Substitutions in a minibinder against a DUF4358 domain-containing protein

The target is a DUF4358 domain-containing protein from the Bacillus cereus group.

Target sequence: MKRFLTSMFLLSIVLTGCSKTDINQISSSIESNKQSLSLQTLSDEEVTKLYSISKDEVSESIVKTTYTDVDIMEYAVFHVKNKDALENVKSKVGSRAKVIQKKINDLQRTNTSKNFKPVIVTKNEYVFFCIGENSESLKTGFLNGFEKKQDKK

Starting binder: QWDESFTVPARLLDETPDTVTLEVKGVRRLSDDRWKIAVEQRITRDGKTTVFRPEINLPSRVGRPVTIRFEGYRYEVVVRPAQ

Folding the sequences together gives this model.
């Protein structure tokens, strides 16, 4: 039964850089929709302050947001560590989405035809969130980020 | 390259116990209503100073204030002729 004497000790080898999908590939796919606004990448400290998500819940994250109030957009990708963390992360992302939605609504108090609906999607232990004008395109980019480059036939 | 015929004064909008400054070190017009700006933010917290220097695209017209958010602080910036 027990056989891998070193396998248990180094079973992390299975996880070391062997992931088929990584967060950078996903982020590149999200941003392949070019003409995106200037985005800043939030530091881990800022992500913790804004989302209340700890390193115990996610193994990696990318959060990007606009610099100005004129072009409000934010997207986030979290790679959650386990199923319990998934529900907590989704809840905290939902809270962040409400904060941003309220800010957008306050800035657009006279014209509600441009309601930005937050988008929250999960796939393969990743949580994706975005809000802003292009949110459906970013969602598509997130979902496509799990597919390898396809033959161009 | 940066265009010395314009300046971009900036004003911190948040109240904070930290010493926070933002200075626009360079500006270049990209179009009638878009600019590239080189920003320098300094934050001093408990005697330690962190400096960050991004370049960002600023959607603005000359004389029109815009709020930017950066590293947890908000600033009002305005593109003006340097005269």
């Amino acid at each position: 039964m027990k056989r891998f004497l070193t396998s248990m000790f180094l079973l992390s080898i299975v996880l070391t850089g062997c992931s088929k999908t990584d967060i950078n590939q996903i982020s590149s796919s999200i941003e392949s929709n070019k003409q995106s606004l200037s985005l800043q990448t939030l530091s881990d400290e800022e992500v913790t302050k804004l989302y209340s998500i700890s390193k115990d819940e996610v193994s990696e994250s990318i959060v990007k947001t606009t610099y100005t109030d004129v072009d409000i957009m934010e997207y986030a990708v979290f790679h959650v560590k386990n199923k319990d963390a998934l529900e907590n992360v989704k809840s905290k992302v939902g809270s962040r989405a409400k904060v941003i939605q309220k800010k957008i609504n306050d800035l657009q108090r006279t014209n509600t035809s441009k309601n930005f609906k937050p988008v929250i999607v999960t796939k393969n232990e990743y949580v994706f969130f975005c809000i802003g004008e292009n949110s459906e395109s970013l969602k598509t980019g997130f979902l496509n980020g799990f597919e390898k480059k396809q033959d161009k036939k | 390259q940066w265009d010395e015929s314009f300046t971009v004064p900036a004003r911190l909008l948040d109240e904070t116990p930290d010493t926070v400054t933002l200075e626009v070190k360079g500006v270049r017009r990209l179009s009638d209503d878009r600019w590239k700006i080189a920003v320098e933010q300094r934050i001093t917290r408990d005697g330690k100073t962190t400096v960050f220097r991004p370049e960002i695209n600023l959607p603005s017209r000359v004389g029109r204030p815009v709020t930017i958010r950066f590293e947890g602080y908000r600033y009002e910036v305005v593109v003006r002729p340097a005269q």

All structures and binding changes here are computed predictions, unconfirmed by measurement.

1. Problem: Summarise the predicted binding consequence of I56L/P59L. Solution: Reduced binding, so the starting binder remains the working design. Binder Ile56 and Pro59, both in strand 5, rest against target Tyr67 and Thr68 respectively. Leucine keeps both sites hydrophobic, yet the variant has no reliable docked position. Shape may therefore matter, though either substitution could be responsible.

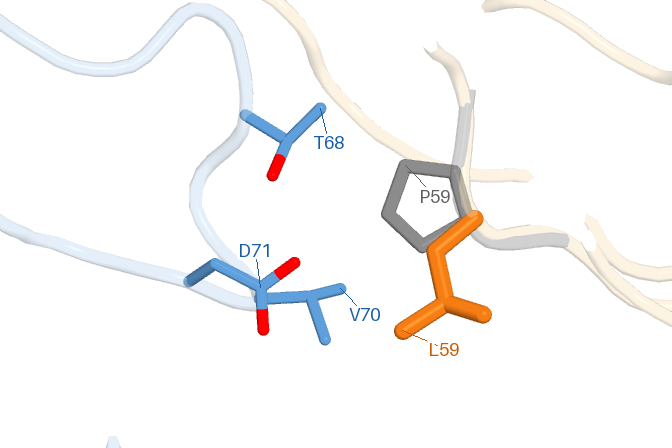
P59L overlaid on the earlier pose beside target Thr68, Val70 and Asp71, with the old side chain gray, the new one orange and target residues blue. The close-ups each come from a single predicted structure, whose polar contacts are dashed; the text goes by what most predictions agree on, which may be fewer bonds.

2. Problem: Which is predicted to bind more tightly, I56M/G72V or the working design? Solution: The working design. Flexible methionine replaces the branched Ile56 against target Tyr67, while valine adds bulk at a loop glycine that grazes target Glu46. Either might disturb the fit, and the variant cannot be placed with confidence.

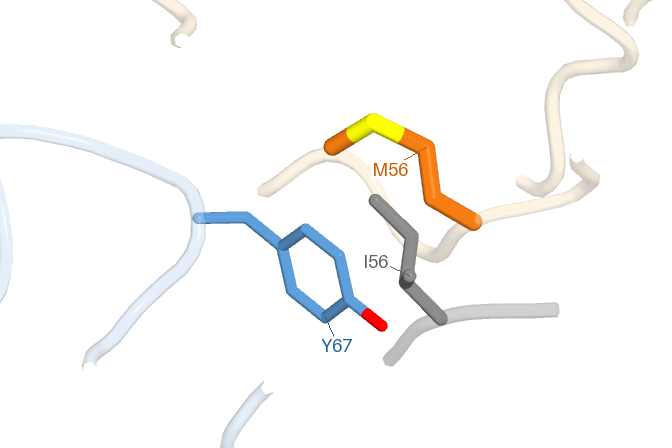
I56M beside target Tyr67.

3. Problem: I56R/F70L: keep or toss, on predicted binding? Solution: Toss; binding worsens. Binder Ile56 and Phe70, in neighbouring strands, both lie against target Tyr67. One becomes charged and the other loses its aromatic ring, plausibly leaving the tyrosine a poorer surface to rest on. No dependable pose emerges.

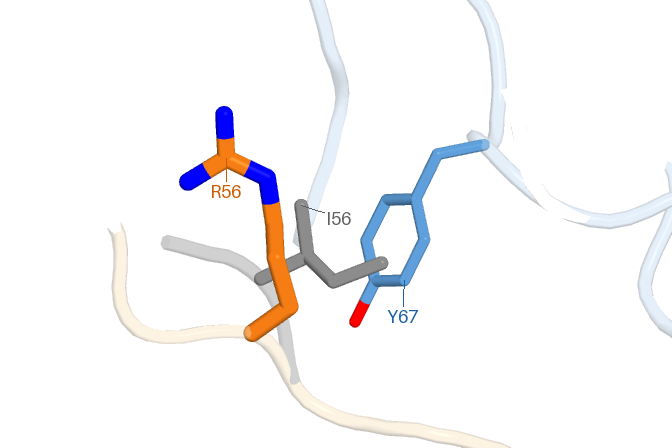
I56R beside target Tyr67.

4. Problem: Is R69Y expected to weaken or strengthen association with the target? Solution: Weaken it, so it is dropped. The backbone of binder Arg69, in strand 6, hydrogen-bonds to target Gln40 and the Tyr67 backbone. Its side chain forms a salt bridge with target Asp69, despite the like charge of target Lys103 nearby. Neutral tyrosine cannot make that bridge, which may explain why the docking becomes uncertain.

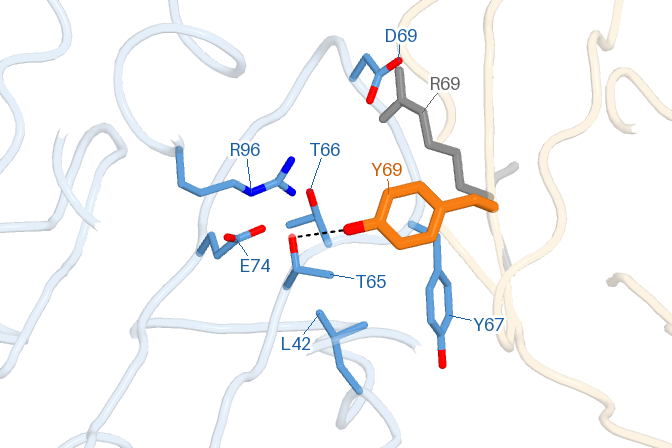
R69Y with target Leu42, Thr65, Thr66, Tyr67, Asp69, Glu74 and Arg96.

5. Problem: What does I56M/R69Y do to predicted binding? Solution: It reduces binding and is discarded. The variant alters the binder's packing against target Tyr67, gives up the bridge to target Asp69 and finds no convincing pose. R69Y is unfavorable alone, so this shows only that methionine does not rescue it.

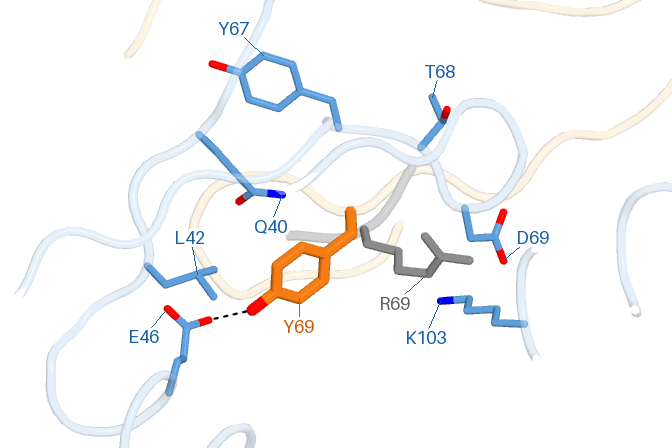
R69Y with target Gln40, Leu42, Glu46, Tyr67, Thr68, Asp69 and Lys103.

6. Problem: Compare P54R/I68E with the working design: which has the tighter modelled binding? Solution: The working design. Binder Pro54, in a loop, brushes target Tyr67, and Ile68, in strand 6, brushes target Tyr67 and Thr68. Putting two charges at these nonpolar sites may be costly, but the variant's placement is too uncertain to show how.

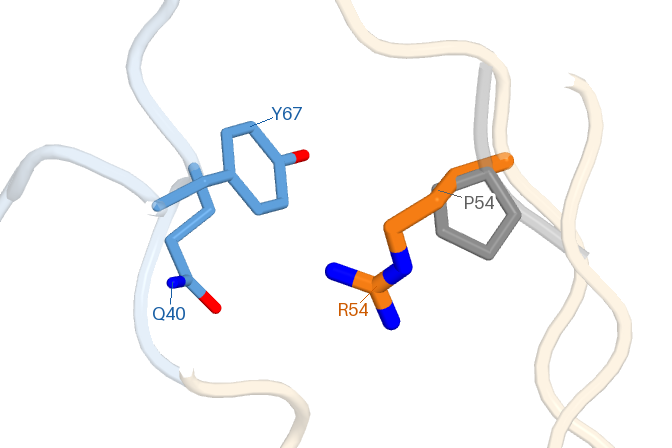
P54R overlaid on the earlier pose beside target Gln40 and Tyr67.

7. Problem: Going by the prediction, is P59I/T67S one to keep or toss? Solution: Toss; binding worsens, with no trustworthy pose. Isoleucine replaces the rigid proline that sits on target Thr68. Serine removes a methyl group from binder Thr67, which only skims target residues 67 to 69. Losing the proline ring is a plausible cause, though it is not tested alone.

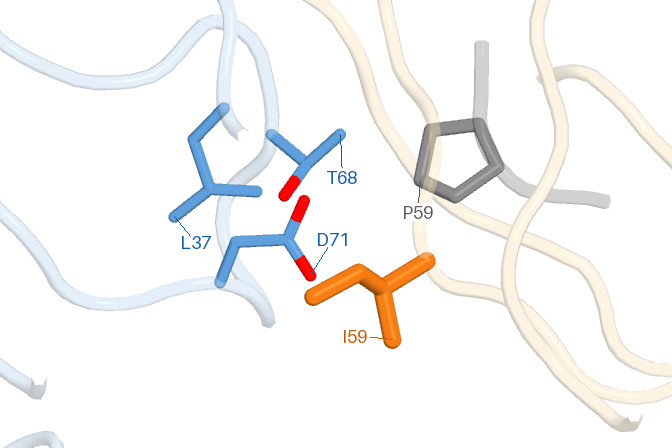
P59I with target Leu37, Thr68 and Asp71.

8. Problem: Does R45Q/L58Y weaken or strengthen the modelled association? Solution: It weakens it and is set aside. Binder Arg45, in strand 3, has no consistent target contact, and Leu58, in strand 5, only grazes target Thr68. These contacts do not explain why the variant loses a well-defined pose.

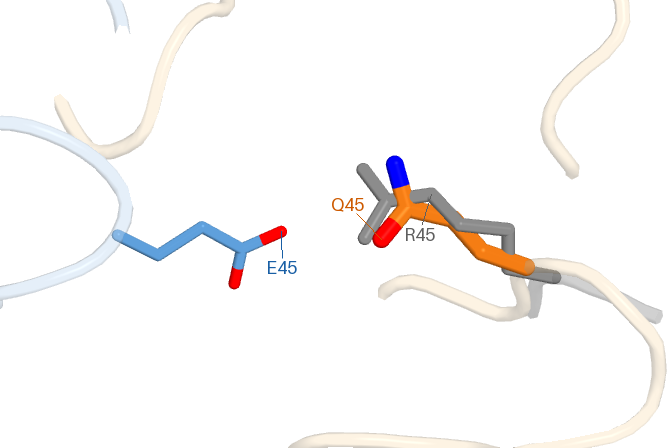
R45Q overlaid on the earlier pose near target Glu45.

9. Problem: Summarise the expected effect of R34M/E71M on binding. Solution: Reduced binding, so neither substitution is kept. Methionine removes the like-charge pairing of binder loop residue Glu71 with target Glu46. However, binder Arg34, in strand 3, also loses its positive charge at the edge of target Asp71. That loss could outweigh any relief, but without a reliable pose the cause stays open.

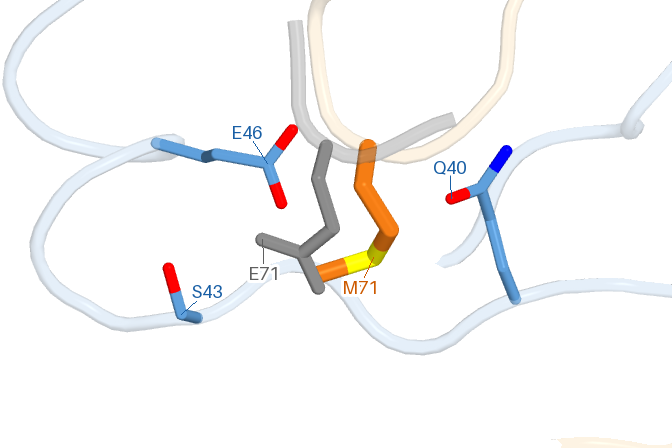
E71M overlaid on the earlier pose beside target Gln40, Ser43 and Glu46.

10. Problem: Which should bind more tightly by prediction, R45H/I56S or the working design? Solution: The working design. Binder Arg45 has no persistent partner to lose, whereas small, polar serine removes much of the surface Ile56 offers target Tyr67. That makes I56S the likelier, though unproven, reason the variant docks ambiguously.

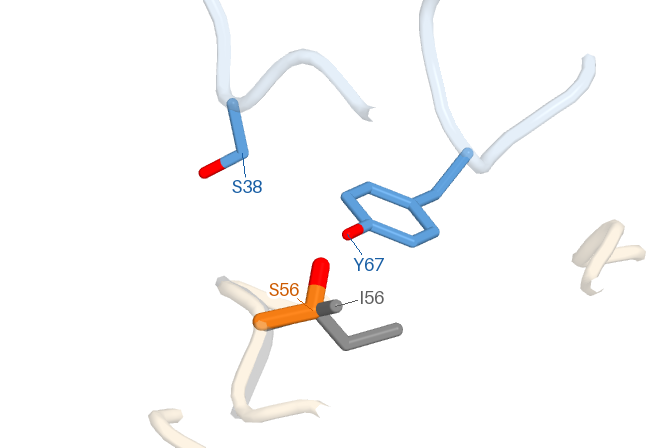
I56S overlaid on the earlier pose beside target Ser38 and Tyr67.

11. Problem: V66A/F70Y: keep or toss, judging by computed binding? Solution: Toss; binding worsens. In strand 6, alanine trims the valine that meets target Thr68, and tyrosine adds a hydroxyl to the ring that meets target Tyr67. Either could spoil close packing, and no credible pose remains.

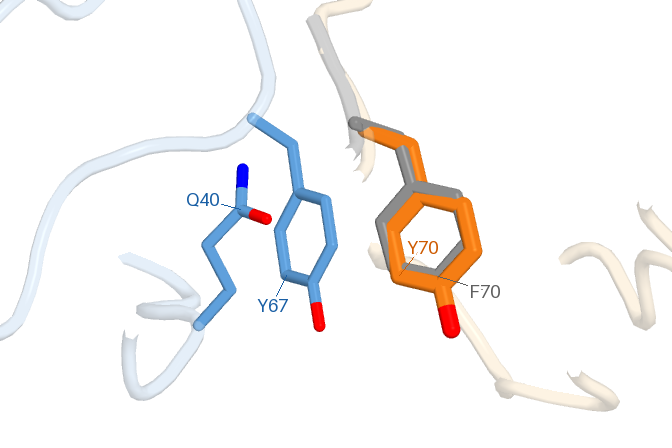
F70Y overlaid on the earlier pose beside target Gln40 and Tyr67.

12. Problem: Does F52Q weaken or strengthen the predicted association? Solution: It strengthens it greatly, and the variant becomes the working design. Neither phenylalanine nor glutamine at this strand 4 position makes lasting contact with the target. Elsewhere, binder Ile68 now packs against target Tyr67. The effect appears indirect, perhaps a change in how the binder's strands settle.

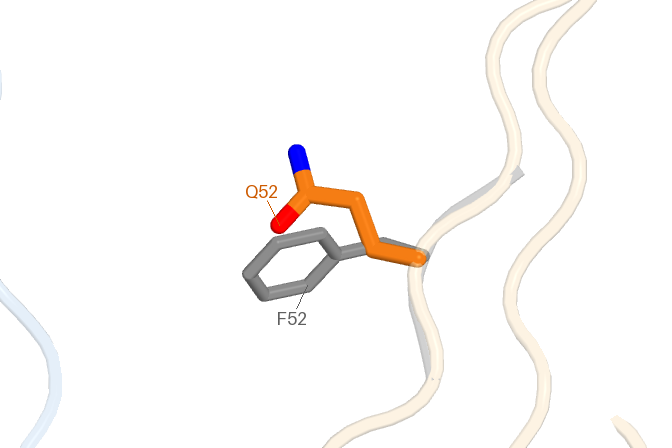
F52Q with the two binders superposed and no target residue close enough to draw.

13. Problem: Summarise the computed binding consequence of E55H/N57D. Solution: Essentially unaltered binding, so the working design stands. At binder position 55, in strand 5, histidine grazes target Ser38 just as glutamate does. Asp57 retains Asn57's backbone hydrogen bond to target Ser38 but loses the bond to the target Ser36 backbone, consistent with losing the amide donor. That second bond seems dispensable, unless histidine compensates.

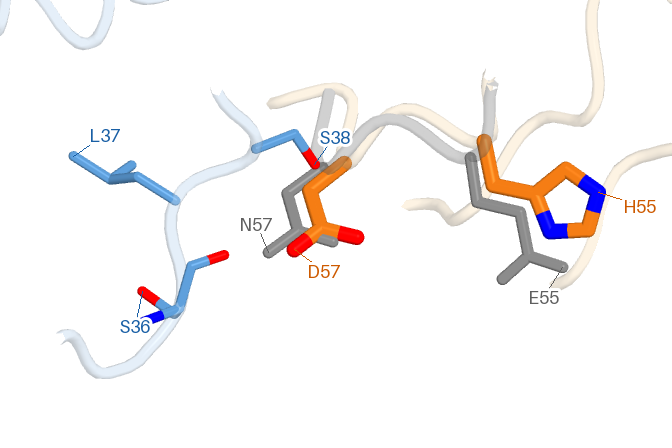
N57D and E55H with target Ser36, Leu37 and Ser38.

14. Problem: Compare E71A/Y75F with the working design: which is predicted to bind more tightly? Solution: The variant, which becomes the working design. Binder Glu71 only brushes target Gln40, whereas Ala71 hydrogen-bonds to it through its backbone. A small, neutral residue may let the loop approach this area near acidic target Glu46. Position 75, in strand 7, has no steady target contact before or after, but its contribution cannot be separated.

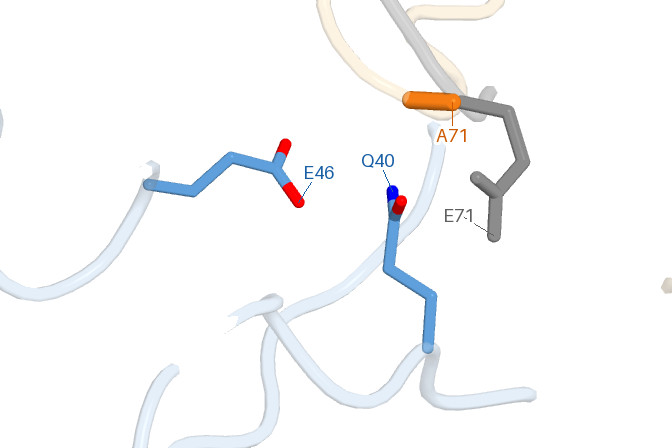
E71A with target Gln40 and Glu46.

15. Problem: P54W: keep or toss, as far as predicted binding goes? Solution: Toss; binding worsens sharply and the pose becomes unreliable. Binder Pro54 makes only glancing contact with target Tyr67. Since the variant carrying arginine here also fares worse, the loop may need proline's rigidity or lack room for a large side chain.

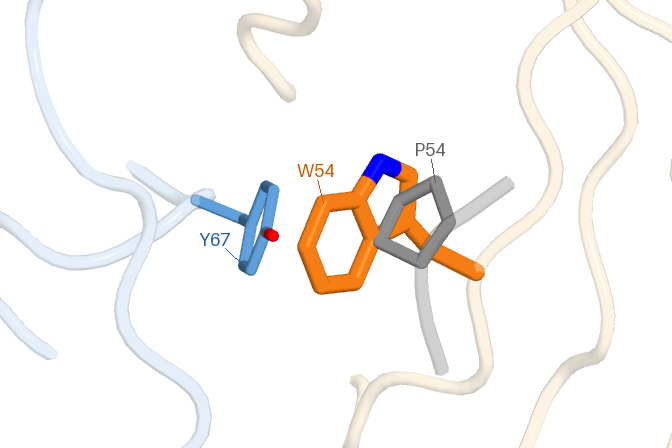
P54W beside target Tyr67.

16. Problem: Is P59Q/I68L predicted to weaken or strengthen association? Solution: Weaken it greatly, so it is dropped. In the working design, binder Pro59 nestles against target Thr68, Val70 and Asp71, and Ile68 against target Tyr67. Polar glutamine and differently branched leucine change both patches at once, and no secure pose is found. Both sites may depend on an exact fit.

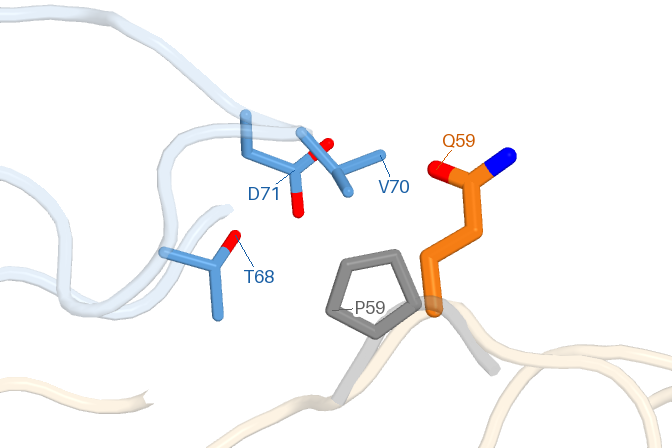
P59Q overlaid on the earlier pose beside target Thr68, Val70 and Asp71.

17. Problem: Summarise what E55T/I56Y does to modelled binding. Solution: Greatly reduced binding, and the variant is discarded. Binder Thr55 gains a backbone hydrogen bond to target Ser38, and Tyr56 packs against Ser38 as well as target Tyr67. However, binder Asn57 loses its backbone bond to Ser38, Phe70 leaves Tyr67, and Ile68 shifts from Tyr67 to target Thr68. The bulky ring may pry the interface out of alignment, costing more than the new contacts repay.

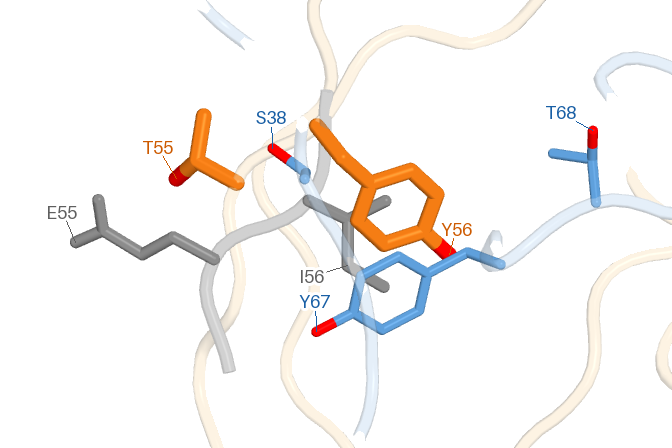
I56Y and E55T with target Ser38, Tyr67 and Thr68.

18. Problem: Which has the tighter predicted binding, K36E/Q41L or the working design? Solution: The variant, which is carried forward. Both binder positions lie in strand 3, and neither holds a target contact before or after. One reverses its charge and the other becomes hydrophobic, but the contacts do not explain the gain or show which matters.

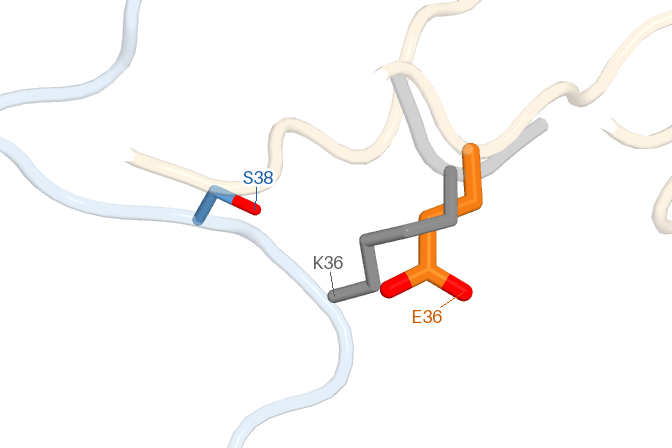
K36E with target Ser38.

The best design overall carries K36E/Q41L/F52Q/E71A/Y75F. It has a confidently modelled interface and is predicted to bind far better than the start.

Final binder: QWDESFTVPARLLDETPDTVTLEVKGVRRLSDDRWEIAVELRITRDGKTTVQRPEINLPSRVGRPVTIRFAGYRFEVVVRPAQ

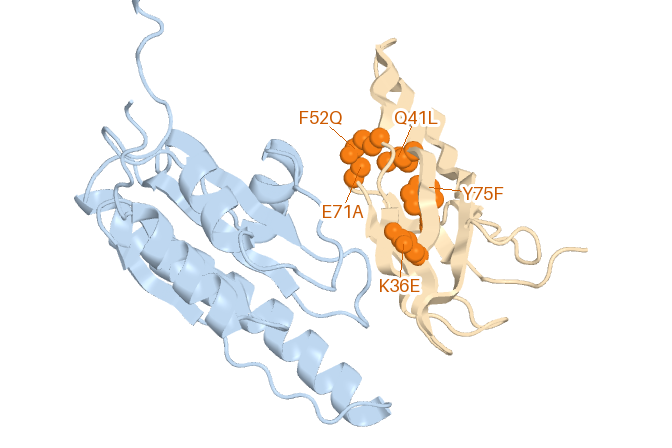
The final complex, with the target pale blue, the binder pale orange and side chains that differ from the start as orange spheres.

The predictions favor a closely fitted nonpolar surface around target Tyr67 and Thr68. Binder Ile56, Ile68 and Phe70 pack against Tyr67, Val66 meets Thr68, and Pro59 covers Thr68, Val70 and Asp71. Every variant altering these binder residues fares worse, even with conservative replacements, although each carries two substitutions.

Around this core, the models favor backbone hydrogen bonds from binder residues 55 and 57 to target Ser38, from 69 and 71 to Gln40, from 69 to Tyr67 and from Gly72 to Glu46. Arginine suits binder position 69, opposite target Asp69, and in the final model binder Arg34 and Arg45 also form salt bridges with target Asp71 and Glu45.

The predictions further favor glutamine at binder position 52 and, as pairs, Ala71 with Phe75 and Glu36 with Leu41, so residues outside the contact surface matter too. They argue against large side chains in place of Pro54, losing the charge of Arg69, and reshaping the residues that enclose target Tyr67.